# A helical minibinder against a C2H2-type domain-containing protein

## The starting design

The starting design is a 63-residue, three-helix minibinder modelled against a C2H2-type domain-containing protein, possibly a single domain of it.

Target sequence: MLTIDCKDVLSIKNELLVYVADKVAAIPTLKQHQFTLSTFDDDDIIDADLVISAIKEYLDSIDEGKNFAVISNDRKINITSISGRVIERESVEQSEMFTCTHCGFVTRYQVELNVHMRIHYL

Starting binder sequence: SEEAMFYVLYRQYLRFSKQKNKNLKKLKKLYEVSIEMYYEFSNEEIKEAIAYLISLIKELINQ

Here is the predicted structure of the unmutated complex.
Amino acid sequence: MLTIDCKDVLSIKNELLVYVADKVAAIPTLKQHQFTLSTFDDDDIIDADLVISAIKEYLDSIDEGKNFAVISNDRKINITSISGRVIERESVEQSEMFTCTHCGFVTRYQVELNVHMRIHYL
Amino acid sequence: SEEAMFYVLYRQYLRFSKQKNKNLKKLKKLYEVSIEMYYEFSNEEIKEAIAYLISLIKELINQ
């Protein structure tokens, strides 16, 4: 189990969870100020360095990489604001919206739409 | 968010379904986690998506 403390980056906690969990193929558990990553196999251990790299990649993709330190200690990763930078909700990139042409269902997640469309055609 | 959690679980299902050699241990774990999420979620549309995902995982396990 690996914990990612998102207190300094609360506005992007969900986006980080999605990016990191997908990148490391882990089971996420969402909490108010953090999320945790667990393995599908109890014998596997999540590589903290791989998770740190994924977090840094995401932060770089939104031009915030130099404003936050990503440091692990004892199976906990802290994302700490170096410059006092706070990521505002408005500065987060708006996701594409996907619309079902059948019923008008809208989602920002392609896989949600895909599952929805399959339900329509069963 | 519930949508983000669904997306991650469904993406894991897709990853496992494309593997030539299915890992039954991991599929059963994904099945258990998906059932837990079904009972934790409150949005009826997301709960229906999870229920469908659970059925897909079960089919893959039983292949």

All structures and binding effects described here are computed, and none is an experimental measurement.

Binder helix 1 runs across the interface. Its M5, F6, Y7, V8 and Y10 cover a largely nonpolar surface that includes target L17, V18, P28, V111 and V115, while its R11 and R15 form salt bridges with target D22. Binder Q12 and F16 join K26, K29 and L30 of helix 2 around target F40. From helix 3, binder Y52 and L56 reach target R118.

## The F40 patch and the target helices

Q12E+I46M is predicted to bind more weakly than the starting design. Binder Q12 rests against target A25 and F40, whereas binder I46 has no consistent partner. The mutant cannot be placed reliably, so its contacts are unknown. A carboxylate beside nonpolar side chains is a plausible cost, but the two replacements are not separated. The starting sequence remains the working design, on which the next mutant is built.

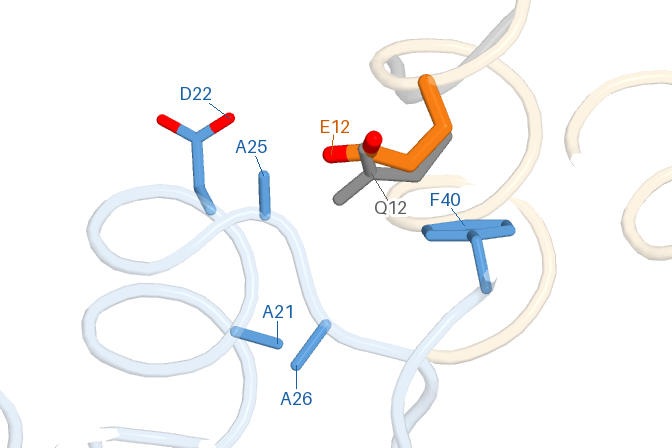
Q12E overlaid on the earlier design's pose near target A21, A25 and F40, with the old side chain gray, the new one orange and target residues blue. These views use one predicted model apiece and draw its polar contacts as dashes; the text goes by what most predictions agree on, which may be fewer bonds.

L56R leaves predicted affinity essentially unchanged. The leucine in binder helix 3 lies against target R118, while the arginine finds no lasting contact, and binder Y52 also loses touch with target V115. These contacts appear to contribute little in this setting. The replacement is not kept.

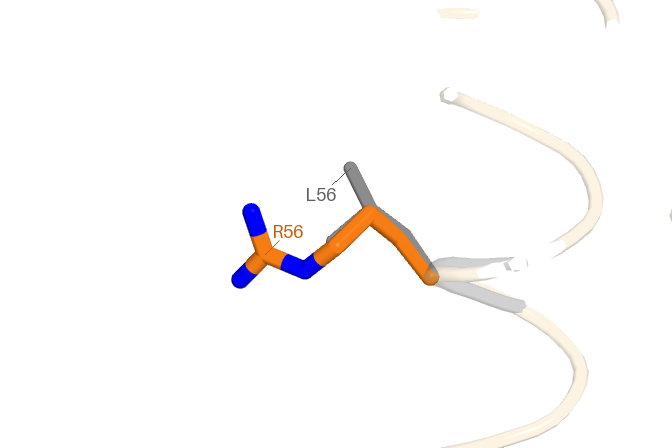
L56R, with the old binder overlaid on the new pose.

With Y7M+L56E, predicted affinity increases. Binder M7 meets the same target residues as the tyrosine, V18, Y109 and V111, and binder A4 gains a contact with target N14. Binder E56 only grazes target R118, so there is no evidence of a salt bridge despite the opposite charges. Flexible methionine may fit the nonpolar surface better than a rigid ring, although neither replacement can be credited alone. Both enter the working design.

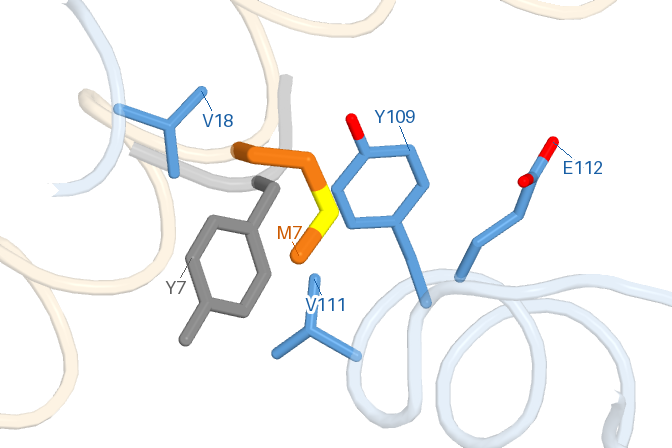
Y7M among target V18, Y109, V111 and E112.

Y52M decreases predicted affinity. The tyrosine in binder helix 3 contacts target V115 and R118 and hydrogen bonds to the latter, whereas methionine lies against target I119 and L122. The new nonpolar contacts apparently do not make up for the loss of the ring and its hydroxyl, and the working design keeps Y52.

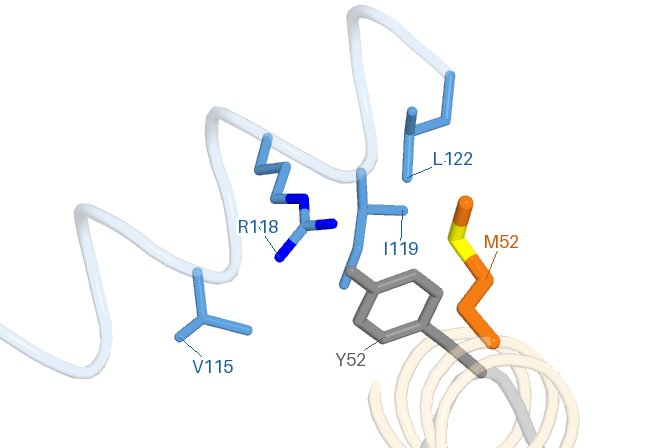
Y52M beside target V115, R118, I119 and L122.

The mutant M7V+R11D+R15K is predicted to bind much more weakly. In the working design, M7 spans target V18, Y109 and V111, and both arginines pair with target D22, with binder R15 also bonding to its backbone. No dependable arrangement emerges for the mutant. Aspartate would face a like charge, valine has less reach, and lysine offers fewer hydrogen bonds than arginine. Any of these could contribute, and none is retained.

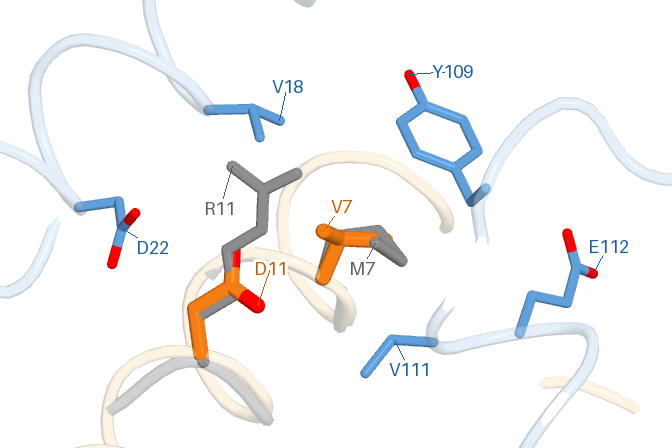
M7V and R11D overlaid on the earlier design's pose, with target V18, D22, Y109 and V111.

Q12L produces a large increase in predicted affinity. In the working design, the glutamine touches target F40 and hydrogen bonds to the backbone of target A21. Leucine gives up that bond and sits against target A25 and F40, while binder K25 loses its packing against target D41. The likely explanation is that covering this nonpolar patch with a hydrocarbon side chain is worth more than the polar contact. L12 is carried forward.

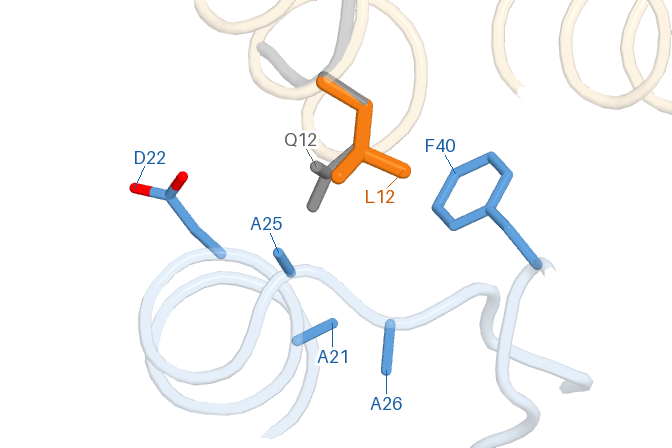
Q12L next to target A21, A25 and F40.

Predicted affinity decreases with S17A+E40L+Y52M. Binder positions 17 and 40, in helices 1 and 2, have no persistent target contact before or after. At binder position 52, methionine again gives up the packing and hydrogen bond with target R118, this time touching target I119. The result agrees with Y52M alone, though effects from the other replacements cannot be excluded. The mutant is set aside.

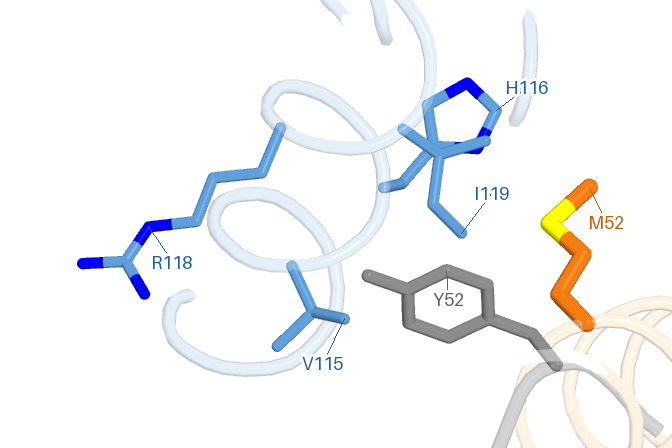
Y52M with target V115, H116, R118 and I119.

## The surface under binder helix 1

E3H+M7W+L12D is predicted to bind far more weakly than the working design. Beforehand, binder E3 lies near the like charge of target E112, binder M7 contacts target V18 and V111, and binder L12 covers target A25 and F40. The mutant's position on the target is uncertain. Aspartate would put a charge on the patch that suits leucine, and tryptophan may be too bulky, but their shares cannot be resolved from that of histidine. All three are dropped.

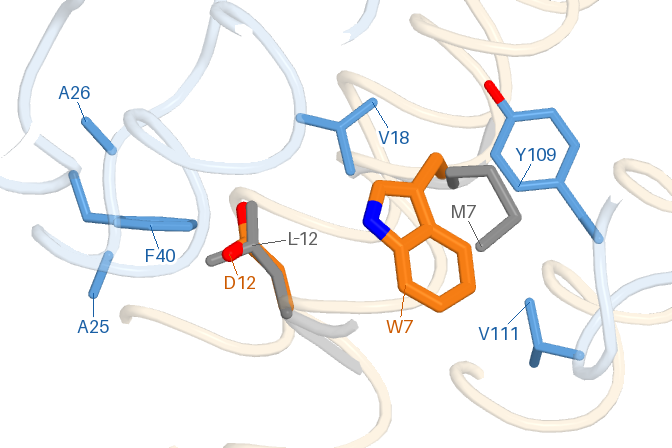
M7W and L12D overlaid on the earlier design's pose, near target V18, A25, F40 and V111.

For A4L+L12A+E56L, predicted affinity decreases sharply. In the working design, A4 sits against target N14, L12 meets target A25 and F40, and E56 skims target R118. The mutant yields no trustworthy complex. Leucine at binder position 4 might crowd a close approach, while alanine at position 12 would probably leave the nonpolar patch poorly covered. The working design stands.

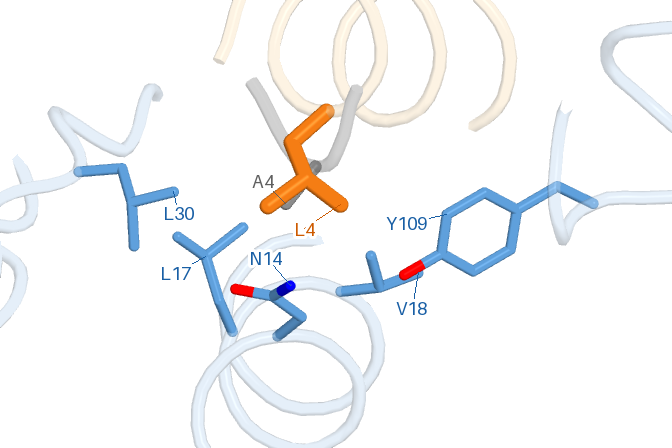
A4L with target N14, L17, V18, L30 and Y109.

Y10L+L30F is predicted to bind much more weakly. Binder Y10 in helix 1 ordinarily contacts target V115, and binder L30 in helix 2 contacts target F40. The new side chains cannot be located with confidence. Both are hydrophobic, which suggests that size and shape matter at one or both sites, although the missing tyrosine hydroxyl could also count. Neither is adopted.

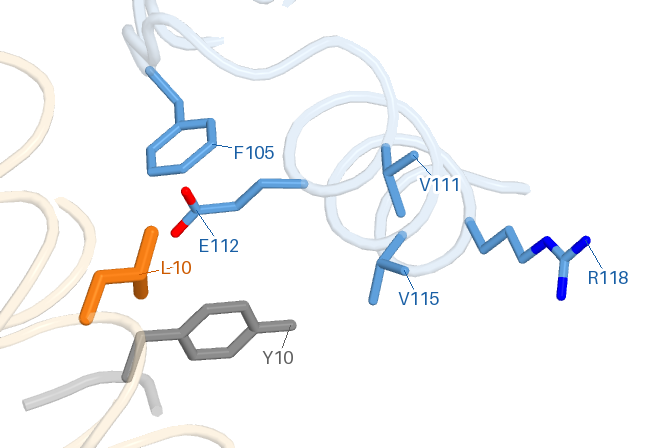
Y10L near target F105, V111, V115 and R118.

E3R alone causes a large decrease in predicted affinity. The binder glutamate sits close to target E112, so reversing its charge might seem helpful. However, the arginine makes no stable contact, and the distant hydrogen bond between binder Y52 and target R118 disappears. Glutamate generally stabilizes the amino end of a helix, which may matter here, but the local contacts do not explain the loss. Binder E3 stays.

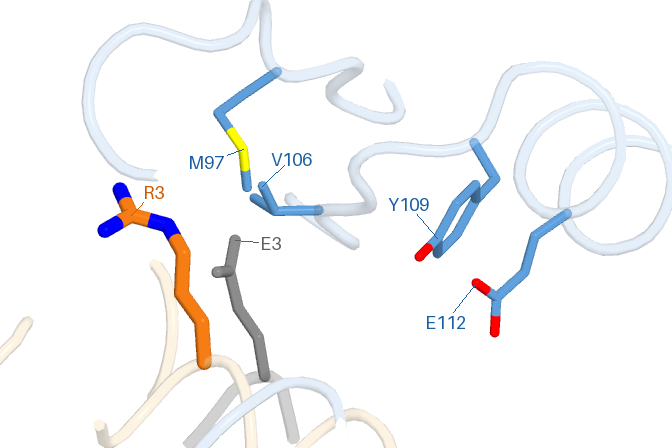
E3R with target M97, V106, Y109 and E112.

The mutant V8A+F41M+E48K is predicted to bind more tightly. Binder V8 touches target L17, V18, A21 and P28, of which alanine keeps only P28. Binder position 41, in a loop, has no regular target contact with either side chain, and the new K48 in helix 3 just brushes target I119. A smaller residue could let helix 1 settle more comfortably, but the contacts neither account for the gain nor single out a replacement. All three join the working design.

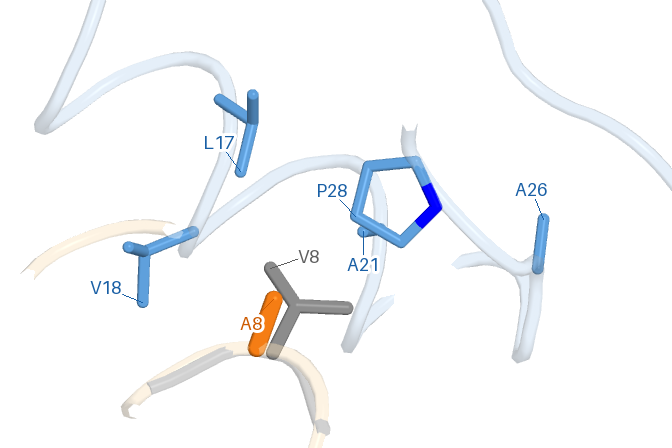
V8A facing target L17, V18, A21 and P28.

## The regions around target D22 and V115

L12K+R15L+K26I greatly decreases predicted affinity. Binder L12 now contacts target A25, I27 and F40, and binder K26 also lies against that phenylalanine. Binder R15 holds target D22 through a salt bridge and a backbone hydrogen bond. The mutant has no well-defined binding mode. It plausibly mismatches two neighboring sites, bringing a charge to the nonpolar patch and a hydrocarbon to the acid, and it is not carried forward.

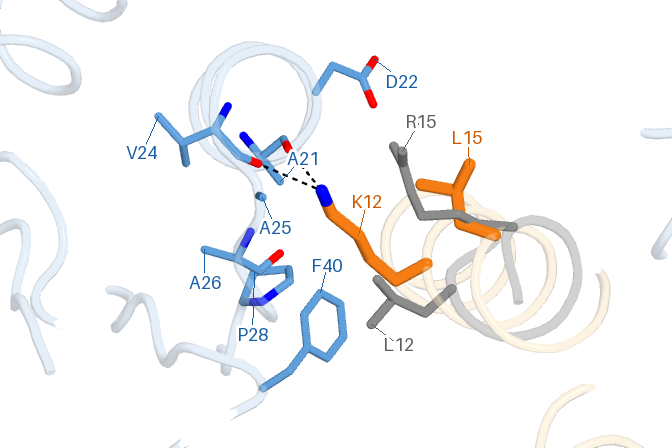
L12K and R15L beside target A21, D22, A25 and F40.

With F6M+I46F, the binder is predicted to bind far more weakly. Binder F6 rests on target E112 and V115, and binder I46 lightly touches target E112. Neither new side chain maintains a target contact. Binder M7 and Y10 also lose target V111, and binder Y52 loses target V115. This spread suggests a loosening along the target helix, caused by the missing ring, the added bulk at binder position 46, or both. The pair is discarded.

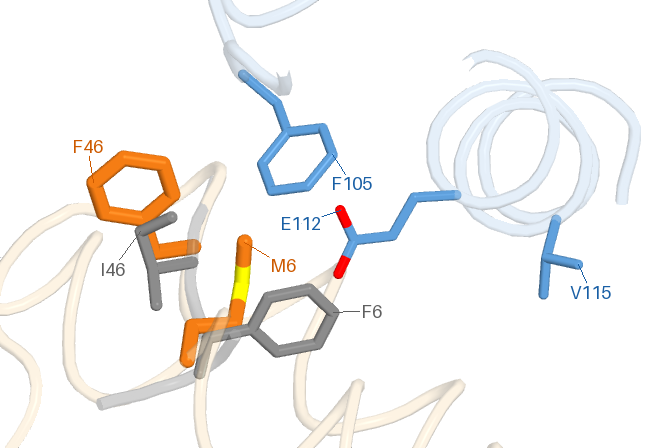
F6M and I46F with target F105, E112 and V115.

L14K+N43D+Y52S lowers predicted affinity. Binder L14 has a marginal contact with target V111 that lysine lacks, and binder loop position 43 engages the target in neither form. Binder Y52 contacts target V115, R118 and L122 and hydrogen bonds to the arginine, whereas serine scarcely reaches target I119. A hydroxyl on so short a side chain seems unable to stand in for tyrosine, though this mutant does not isolate that effect. The working design is unchanged.

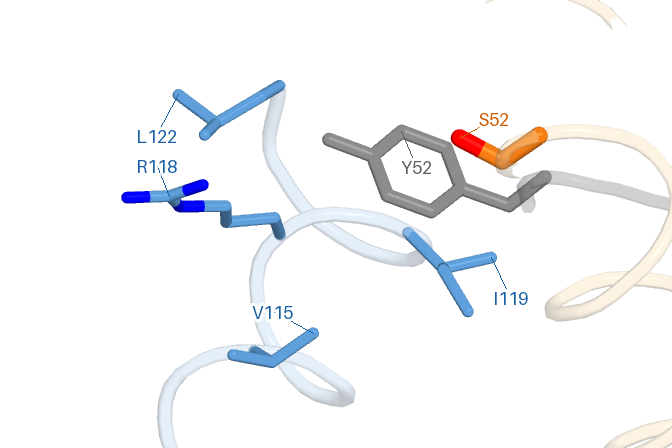
Y52S near target V115, R118, I119 and L122.

S1D+R11A+K26L is predicted to bind much more weakly. In the working design, the S1 backbone hydrogen bonds to target N14, R11 lies on target V18 and pairs with target D22, and K26 contacts target F40. The mutant cannot be positioned reliably. Alanine cannot form the salt bridge, a reasonable but unproven cause given the accompanying replacements. None is kept.

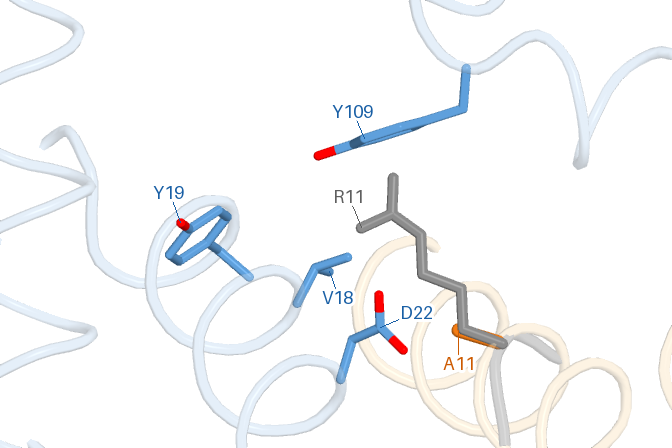
R11A overlaid on the earlier design's pose, with target V18, Y19, D22 and Y109.

## The whole interface

The best design overall carries Y7M+V8A+Q12L+F41M+E48K+L56E. It is predicted to bind much more tightly than the starting design, and its interface is modelled with confidence.

Final binder sequence: SEEAMFMALYRLYLRFSKQKNKNLKKLKKLYEVSIEMYYEMSNEEIKKAIAYLISEIKELINQ

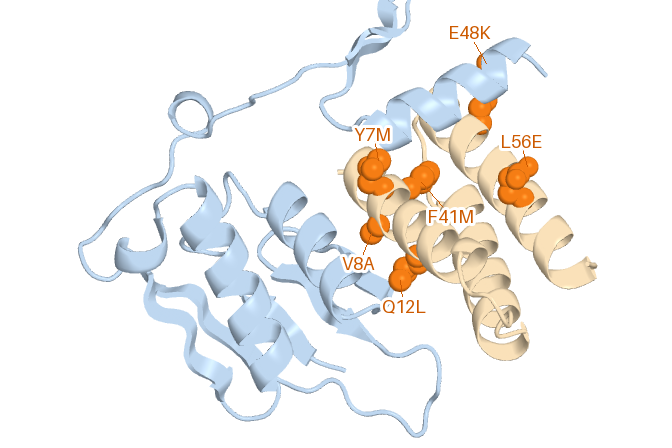
The final complex, with the target pale blue, the binder pale orange and side chains that differ from the start as orange spheres.

The predictions most clearly favor leucine at binder position 12, against target A25, I27 and F40, with binder F16, K26, K29 and L30 also surrounding the phenylalanine. They favor tyrosine at binder position 52, where it both contacts and hydrogen bonds to target R118, and glutamate over arginine at binder position 3. Each of these three preferences is supported by a single replacement.

Combined replacements give less direct support for binder R11 and R15 opposite target D22, aromatic F6 and Y10 over target V115, and leucine at binder position 30. Flexible M7 and small A8 in the binder belong to favored combinations, without individual credit. On these predictions, a designer should avoid charged or very small residues at binder position 12, removal of the arginines facing target D22, and loss of the aromatic rings at binder positions 6, 10 and 52.